The surface that the binder covered on its target, a cyclase from Nonomuraea, consisted of a helical stretch, an adjoining loop region and a small piece of strand. The binder was a helical minibinder of 88 residues. All structures and binding outcomes here were predicted by computation, and none was measured.

Target sequence, possibly one domain of the protein: MQRTLIVAKMDAANADAVAALFAKSDASELPHLIGASRRTLFRFHDLYFHLVEAGEDITDGLYKARSTELYKELNTGLSEFISPYDPNWREPKDAMATPFYHWEA

Starting binder sequence: SPELEALEASLSPAQRELKRHLTEAVRARQAGDSEGARRAADAALELIRREGLSADEVYDVMDVVKDELGTVFSQGFEWRLLRAVRQQ

Predicted structure:
Amino acid sequence: MQRTLIVAKMDAANADAVAALFAKSDASELPHLIGASRRTLFRFHDLYFHLVEAGEDITDGLYKARSTELYKELNTGLSEFISPYDPNWREPKDAMATPFYHWEA
Amino acid sequence: SPELEALEASLSPAQRELKRHLTEAVRARQAGDSEGARRAADAALELIRREGLSADEVYDVMDVVKDELGTVFSQGFEWRLLRAVRQQ
């Protein structure tokens, strides 16, 4: 099980709009191209959390998908509602959380 | 790749200026020059707004820079560039 957690900022009032963008995108071929099995979006105050789960590493799938019109359309739509967690524009860094503990039953 | 070489050759003057700023930002980051990276990133955002670049035009430049430098842009940085497109 591969998990990727993306953290960003989002006004909580925009959660339904963001969900609609993902619902449209998830009905397309894009999740297949990436290799994503599950997507869960969380909000907490002005924070946005995006958990992607897959049976395998999705790194190559993400790189391939980033050049597609499906990805560009989704990401352009998200840009209206989602912004970087770090308000200081000094660094183009990954929005991905670093795992630091894992337990399984 | 032949597709990315052709894309690079087709960039407009404004897109070539954006390419210079993005390349500078990546290289400054790699050299540990945080102030230089910030200035280059800010210049890229201002250029997008000033020249009225579209999301497609910005993506074309990002694809070229990714190929030439063997790097990726964080999703957060992509969102900042794309938000500058909307702020025209």

The target's helical stretch presented Tyr63, Arg66, Ser67, Tyr71, Lys72, Asn75, Thr76 and Ser79, and its loop region included Pro84 and the run from Trp89 to Ala95. Each mutant of the binder was made from, and compared with, the parent sequence, meaning the best design so far. The starting binder could not be placed reliably on the target.

## Mutant 1: Q75R

With Q75R in place, the binder was predicted to underperform the parent sequence. The mutation put a longer, positive side chain in place of a neutral amide in helix 5. Neither design docked convincingly, so contacts could not explain the loss.

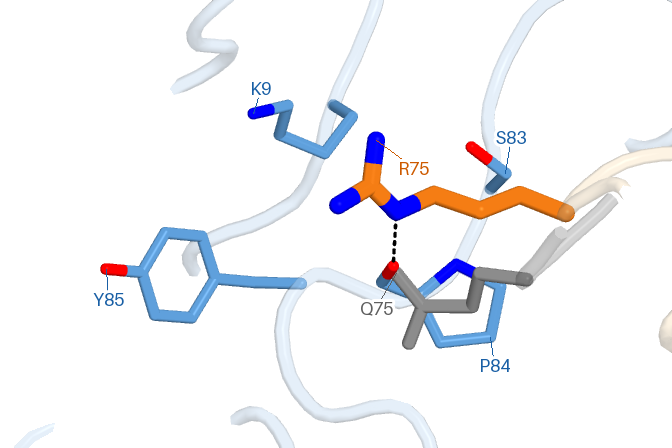
Q75R in overlay, with the old side chain gray, the new one orange, and target Lys9, Ser83, Pro84 and Tyr85 blue. These views use one predicted model apiece and draw its polar contacts as dashes; some don't hold up in repeat predictions, and the text doesn't count them.

## Mutant 2: E78D

The predicted consequence of E78D was weakened binding. Aspartate kept the negative charge at this helix 5 position but shortened its reach by one methylene. The binder's placement stayed uncertain, and the mutation was dropped.

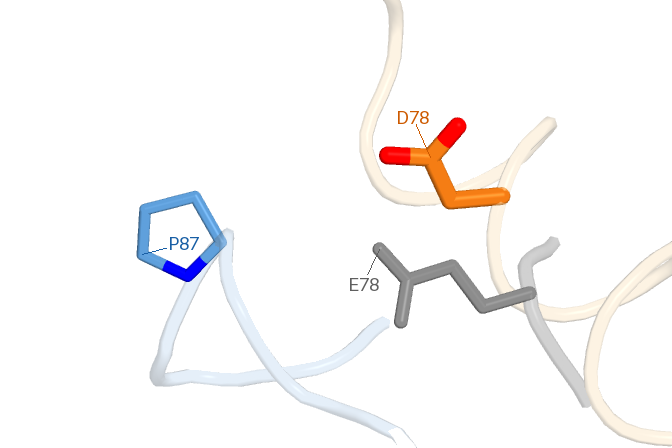
E78D in overlay, with target Pro87.

## Mutant 3: R80Y+L82T+R83Q

What R80Y+L82T+R83Q did to modelled binding was weaken it. Helix 5 lost two positive charges and traded a leucine for a small, polar threonine. There was no dependable complex to inspect, and no single mutation could be blamed.

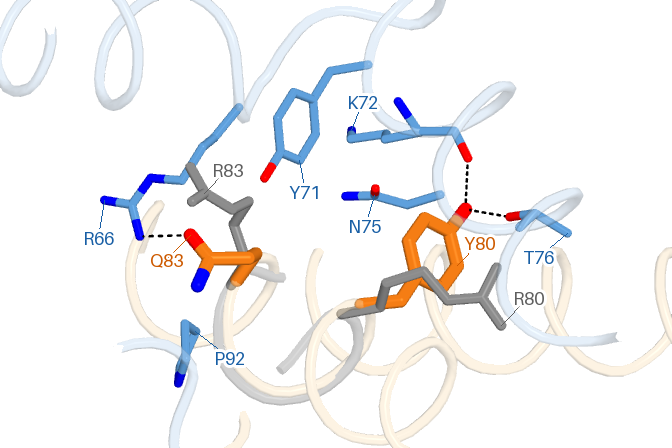
R80Y and R83Q in overlay, with target Arg66, Tyr71, Lys72, Asn75, Thr76 and Pro92.

## Mutant 4: R29K+F77Q+R83Y

Scoring R29K+F77Q+R83Y suggested poorer predicted binding to the target. Helix 2 kept its charge, while helix 5 lost one aromatic ring and gained another in place of an arginine. No clear binding mode emerged to explain the result, and the parent sequence stayed.

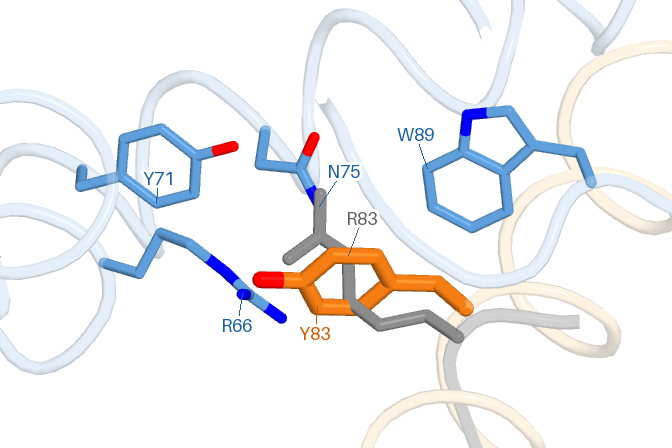
R83Y in overlay, with target Arg66, Tyr71, Asn75 and Trp89.

## Mutant 5: Y59I

With Y59I, the computed hold of the binder on the target loosened. Isoleucine removed both an aromatic ring and a hydroxyl from helix 4. Without a settled interface it was unclear which loss mattered, and the binder kept Tyr59.

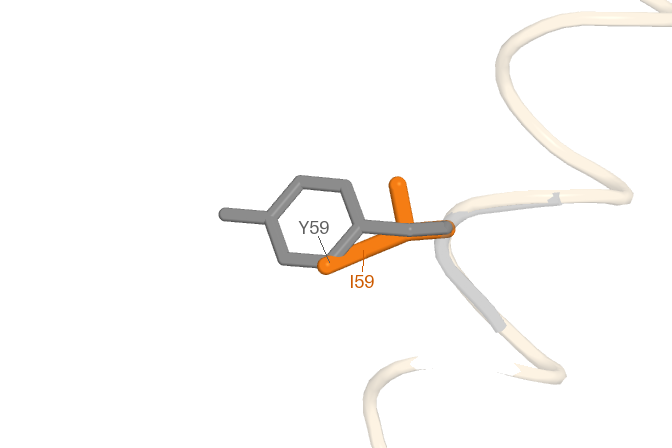
Y59I in overlay, with no target residue near enough to draw.

## Mutant 6: S34T

With S34T in place, the binder roughly matched the parent sequence in predicted binding. Threonine kept the hydroxyl and added a methyl group in helix 3. This mutant could be placed on the target, but its Thr34 only grazed target Arg90, and the mutation was not carried forward.

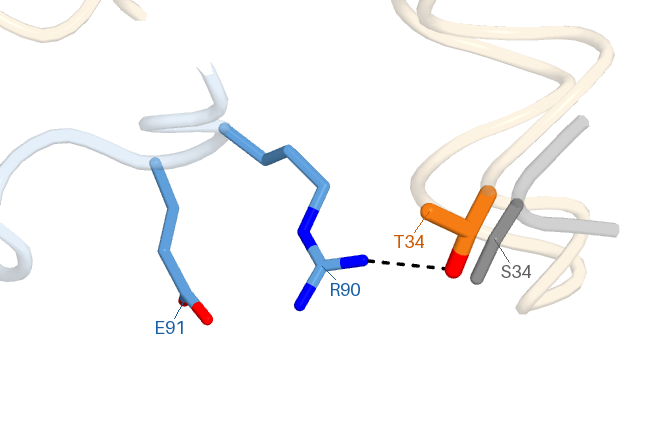
S34T, with target Arg90 and Glu91.

## Mutant 7: Y59F+E78Y+R86I

The computed consequence of Y59F+E78Y+R86I was weakened binding. Helix 4 lost a hydroxyl, and two charged residues in helix 5 became more hydrophobic. That gave the binder no defined position on the target, leaving the cause open, and the set was discarded.

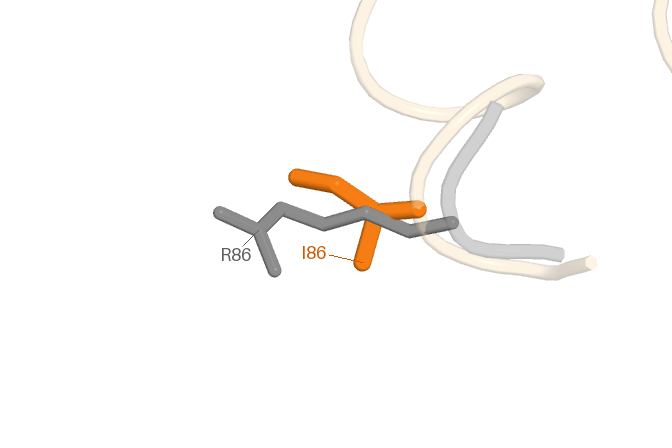
R86I in overlay, with no target residue within drawing range.

## Mutant 8: L82T

On its own, L82T weakened predicted binding, so it may have contributed to the loss in mutant 3. No trustworthy contacts were available. Threonine branches at its beta carbon and suits helices less well than leucine, which could have unsettled helix 5. The starting binder remained the parent sequence.

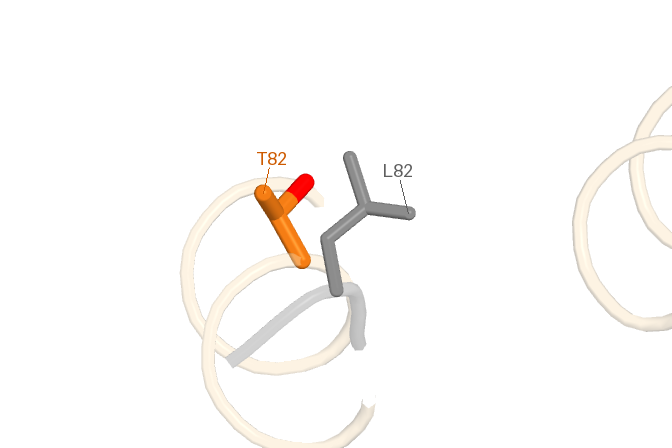
L82T in overlay, with no target residue close enough to show.

## Mutant 9: S74P

Scoring S74P suggested far better predicted binding to the target. The binder now took up a well-defined position, with its Pro74, in the loop just before helix 5, resting against target Trp89. Proline restricts the backbone and offers a nonpolar ring that sits well against aromatic side chains, so it may have both shaped the loop and supplied packing surface. This mutant became the parent sequence.

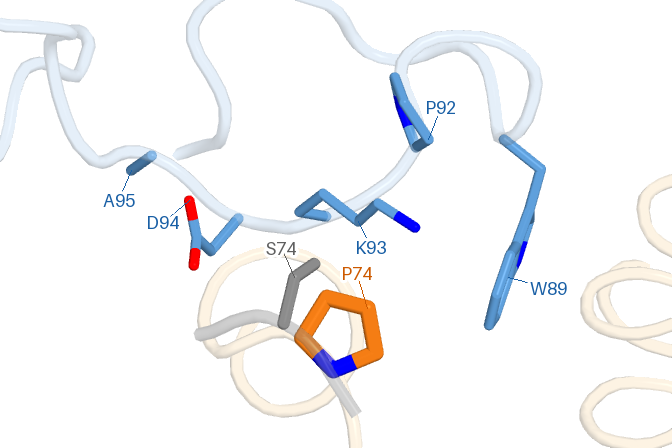
S74P, with target Trp89, Pro92, Lys93, Asp94 and Ala95.

## Mutant 10: Q75S

With Q75S, the modelled hold of the binder on the target loosened sharply. In the parent sequence, Gln75 at the start of helix 5 hydrogen-bonded to target Asn75, whereas the mutant had no reliable placement. Serine was probably too short to keep that bond. Arginine had also fared worse here in the starting binder, suggesting that length alone was not enough. Glutamine stayed.

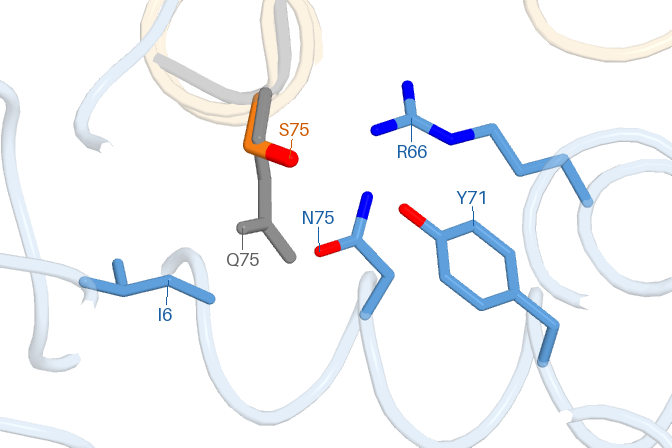
Q75S in overlay, with target Ile6, Arg66, Tyr71 and Asn75.

## Mutant 11: D63E

With D63E in place, the binder was predicted to underperform the parent sequence by a wide margin. Asp63 in binder helix 4 had formed a salt bridge with target Lys72, and the mutant no longer docked in a definite way. Since the charge was unchanged, the extra length and flexibility of glutamate presumably fitted the site poorly. Aspartate was retained.

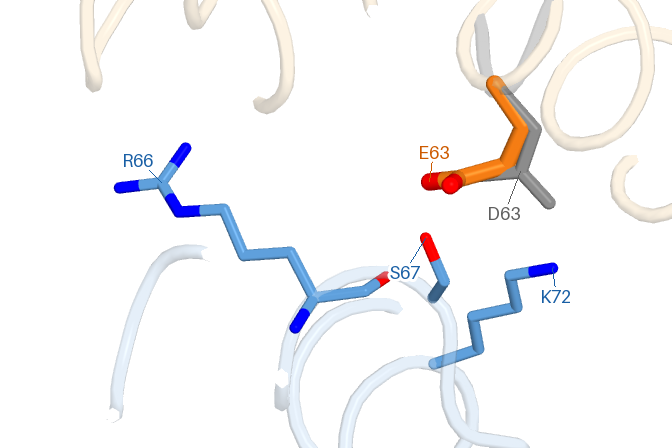
D63E in overlay, with target Arg66, Ser67 and Lys72.

## Mutant 12: R80V

The predicted consequence of R80V was strengthened binding. Arg80 in binder helix 5 had lain against target Pro84 and hydrogen-bonded to the backbone of target Pro87. Valine gave up that bond but touched both Pro84 and Trp89 of the target, and a compact hydrophobic group plausibly suited those rings better.

Elsewhere, binder Asp42 gained packing and a salt bridge with target Arg90, and the backbone of binder Lys66 gained a hydrogen bond to target Tyr63. R80V joined S74P in the parent sequence.

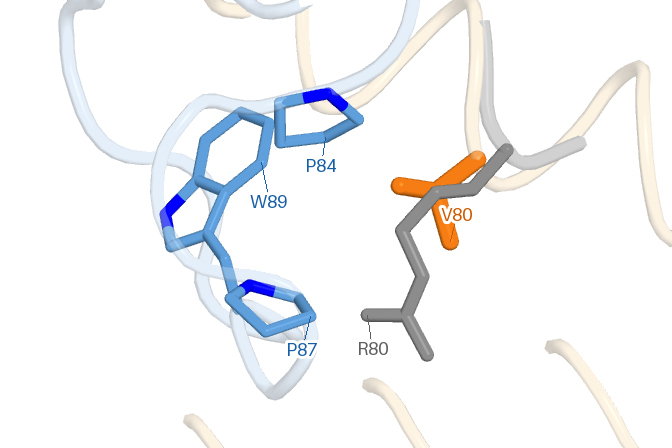
R80V, with target Pro84, Pro87 and Trp89.

## Mutant 13: E78M

What E78M did to computed binding was weaken it greatly. Glu78 in binder helix 5 had made a salt bridge with target Arg66 and hydrogen bonds to target Tyr71 and Asn75, while leaning on that tyrosine. Methionine packed against Arg66 and Tyr71 but made none of the polar links.

Binder Tyr59 gained a hydrogen bond to the backbone of target Lys72, and binder Leu82 met target Asn75, but these apparently could not replace the carboxylate's network. The mutation was rejected.

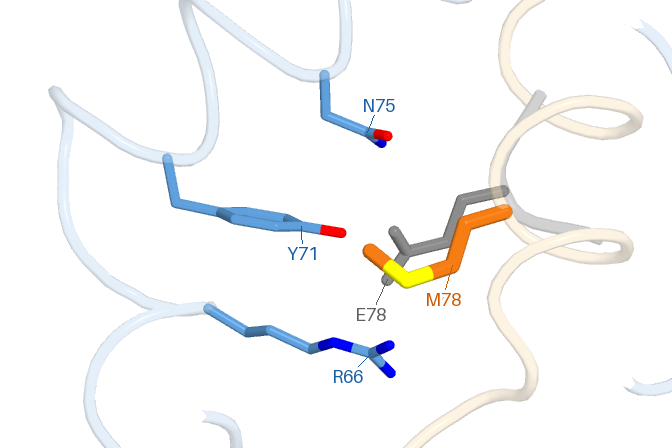
E78M, with target Arg66, Tyr71 and Asn75.

## Mutant 14: V72K+Q75S+E78Q

Scoring V72K+Q75S+E78Q suggested much poorer predicted binding, and the binder's position became uncertain. Its loop residue Val72 had rested on target Tyr63 and Arg66, where a lysine might be repelled, and E78Q removed the charge that had paired with that arginine. Q75S alone had already caused a large loss, so the cost of the other two could not be judged. None was kept.

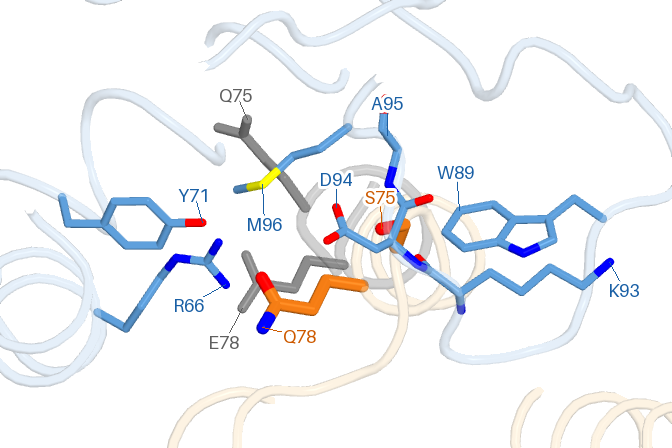
Q75S and E78Q in overlay, with target residues including Arg66, Tyr71, Trp89 and Asp94.

## Mutant 15: E24A+D42E+G76P

With E24A+D42E+G76P, the predicted hold of the binder on the target tightened. Binder position 24, in helix 2, made no lasting contact before or after. In helix 3, Glu42 kept the packing and salt bridge that aspartate had made with target Arg90. In helix 5, Gly76 had only brushed target Pro84 and Trp89, whereas Pro76 settled against target Pro84 and Ala95. Binder Tyr59 also gained a hydrogen bond to the backbone of target Lys72.

Proline is often tolerated in the first turn of a helix and may have added rigidity and packing here, though no mutant isolated its effect. All three mutations entered the parent sequence.

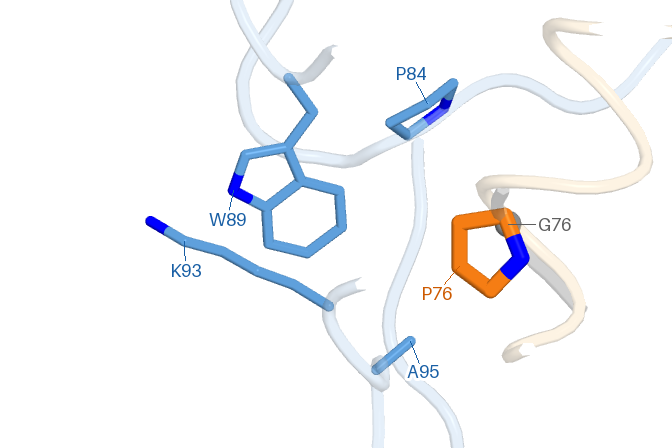
G76P, with target Pro84, Trp89, Lys93 and Ala95.

## Mutant 16: A37V+T71I+V72K

With A37V+T71I+V72K in place, the binder fell far below the parent sequence in modelled binding. Val37 in helix 3 packed against target Glu91, where alanine had only skimmed Glu91 and Pro92. In the binder's loop, Ile71 lost threonine's faint contact with target Tyr63, and Lys72 stayed on that tyrosine but lost valine's contact with target Arg66.

Binder Tyr59 lost its hydrogen bonds to target Thr76 and the Lys72 backbone, binder Asp63 left target Ser67, and binder Asp56 approached the like-charged target Glu69. New packing of binder Ala41 on target Trp89 and binder Leu82 on target Asn75 did not compensate. The interface seemed to have shifted, with no one mutation clearly responsible, and the set was dropped.

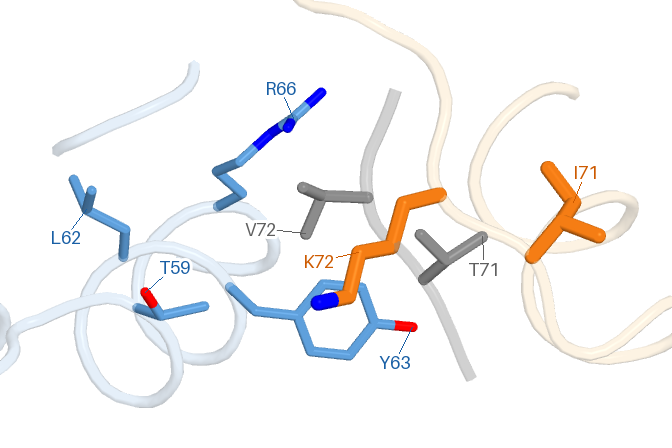
V72K and T71I, with target Thr59, Leu62, Tyr63 and Arg66.

## Mutant 17: R29L+D63R+R83D

The expected consequence of R29L+D63R+R83D was greatly weakened binding, with no credible docking. Arg29 in binder helix 2 had lain along target Pro92 and Lys93 and bonded to the proline's backbone, while Arg83 in helix 5 had bonded to the backbone of target Ser79. Neither replacement side chain could donate such a hydrogen bond. D63R also turned the partner of target Lys72 into a like charge. Any of these could have contributed, and the parent sequence stood.

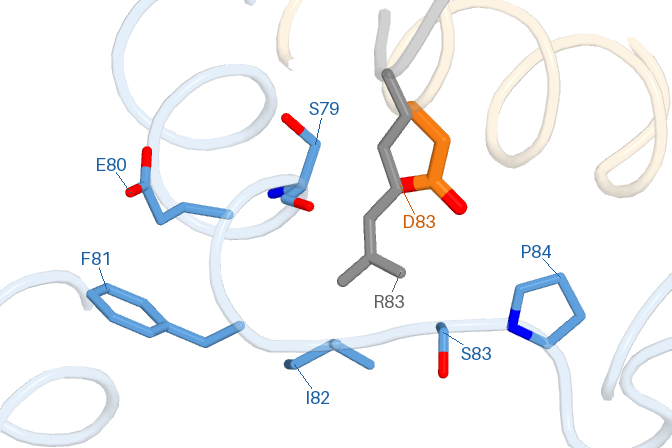
R83D in overlay, with target Ser79 through Pro84.

## Mutant 18: Y59F+V80R+R86M

Y59F+V80R+R86M severely weakened predicted binding and left the binder's placement unresolved. Phenylalanine lacked the hydroxyl of binder Tyr59, which had hydrogen-bonded to target Asn75, Thr76 and the Lys72 backbone. Methionine could not reproduce the bonds from binder Arg86, in helix 5, to target Ser79 and the Thr76 backbone. V80R undid the earlier favorable change beside target Pro84. The three effects could not be separated, and the mutant was discarded.

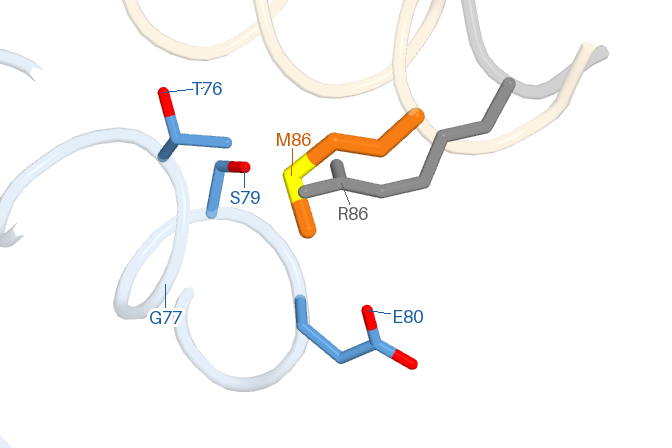
R86M in overlay, with target Thr76, Gly77, Ser79 and Glu80.

## The best design

Mutant 15 was the best overall. It carried E24A+D42E+S74P+G76P+R80V and was predicted to bind far better than the starting binder, through a confidently modelled interface.

Final binder sequence: SPELEALEASLSPAQRELKRHLTAAVRARQAGDSEGARRAAEAALELIRREGLSADEVYDVMDVVKDELGTVFPQPFEWVLLRAVRQQ

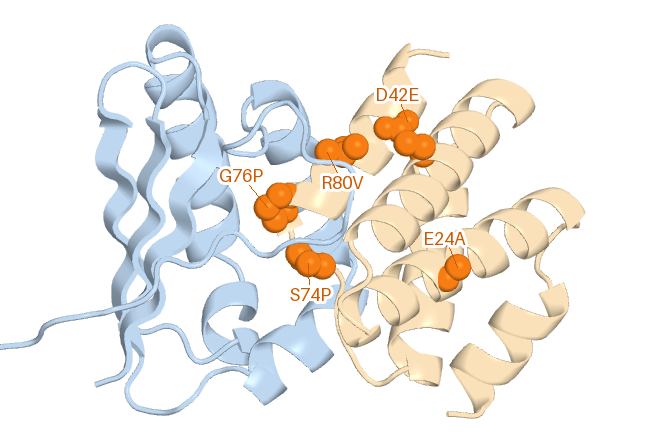
The whole final complex, with the target pale blue, the binder pale orange and the side chains that differ from the start as orange spheres.

## What this target wanted from a binder

Against the target's loop region, the predictions favored compact, nonpolar side chains. In the final complex, binder Pro74 lay on target Pro92, Lys93 and Asp94, binder Pro76 on target Pro84 and Ala95, and binder Val80 on target Pro84. S74P and R80V each helped as single mutations, while G76P was tested only in combination. Binder Ala25, Arg29, Ala41 and Phe77 added packing around target Arg90 and Pro92, and either acid at binder position 42 paired with that arginine.

Along the target's helical stretch, the predictions favored polar groups of a particular reach. These were the binder's aspartate at 63 for target Lys72, glutamine at 75 for target Asn75, and glutamate at 78 for target Arg66, Tyr71 and Asn75. Binder Tyr59, Arg83 and Arg86 supplied further hydrogen bonds and Val72 supplied packing, although the evidence for those roles came mostly from combined mutations. Binder Lys66 engaged target Tyr63, Arg66 and Ser67, and binder Trp79 packed against target Ala8, Ser79, Ile82 and Ser83, but neither was varied.

The predictions argued against lengthening binder Asp63, shortening Gln75 or Glu78, trading the Glu78 carboxylate for hydrophobic bulk, or introducing Y59I or L82T. Less certainly, they disfavored positive charge at binder positions 63 and 72, which faced the target's Lys72 and Arg66. Overall, they favored adding small, rigid hydrophobic groups opposite the target's loop while preserving the polar network on its helices.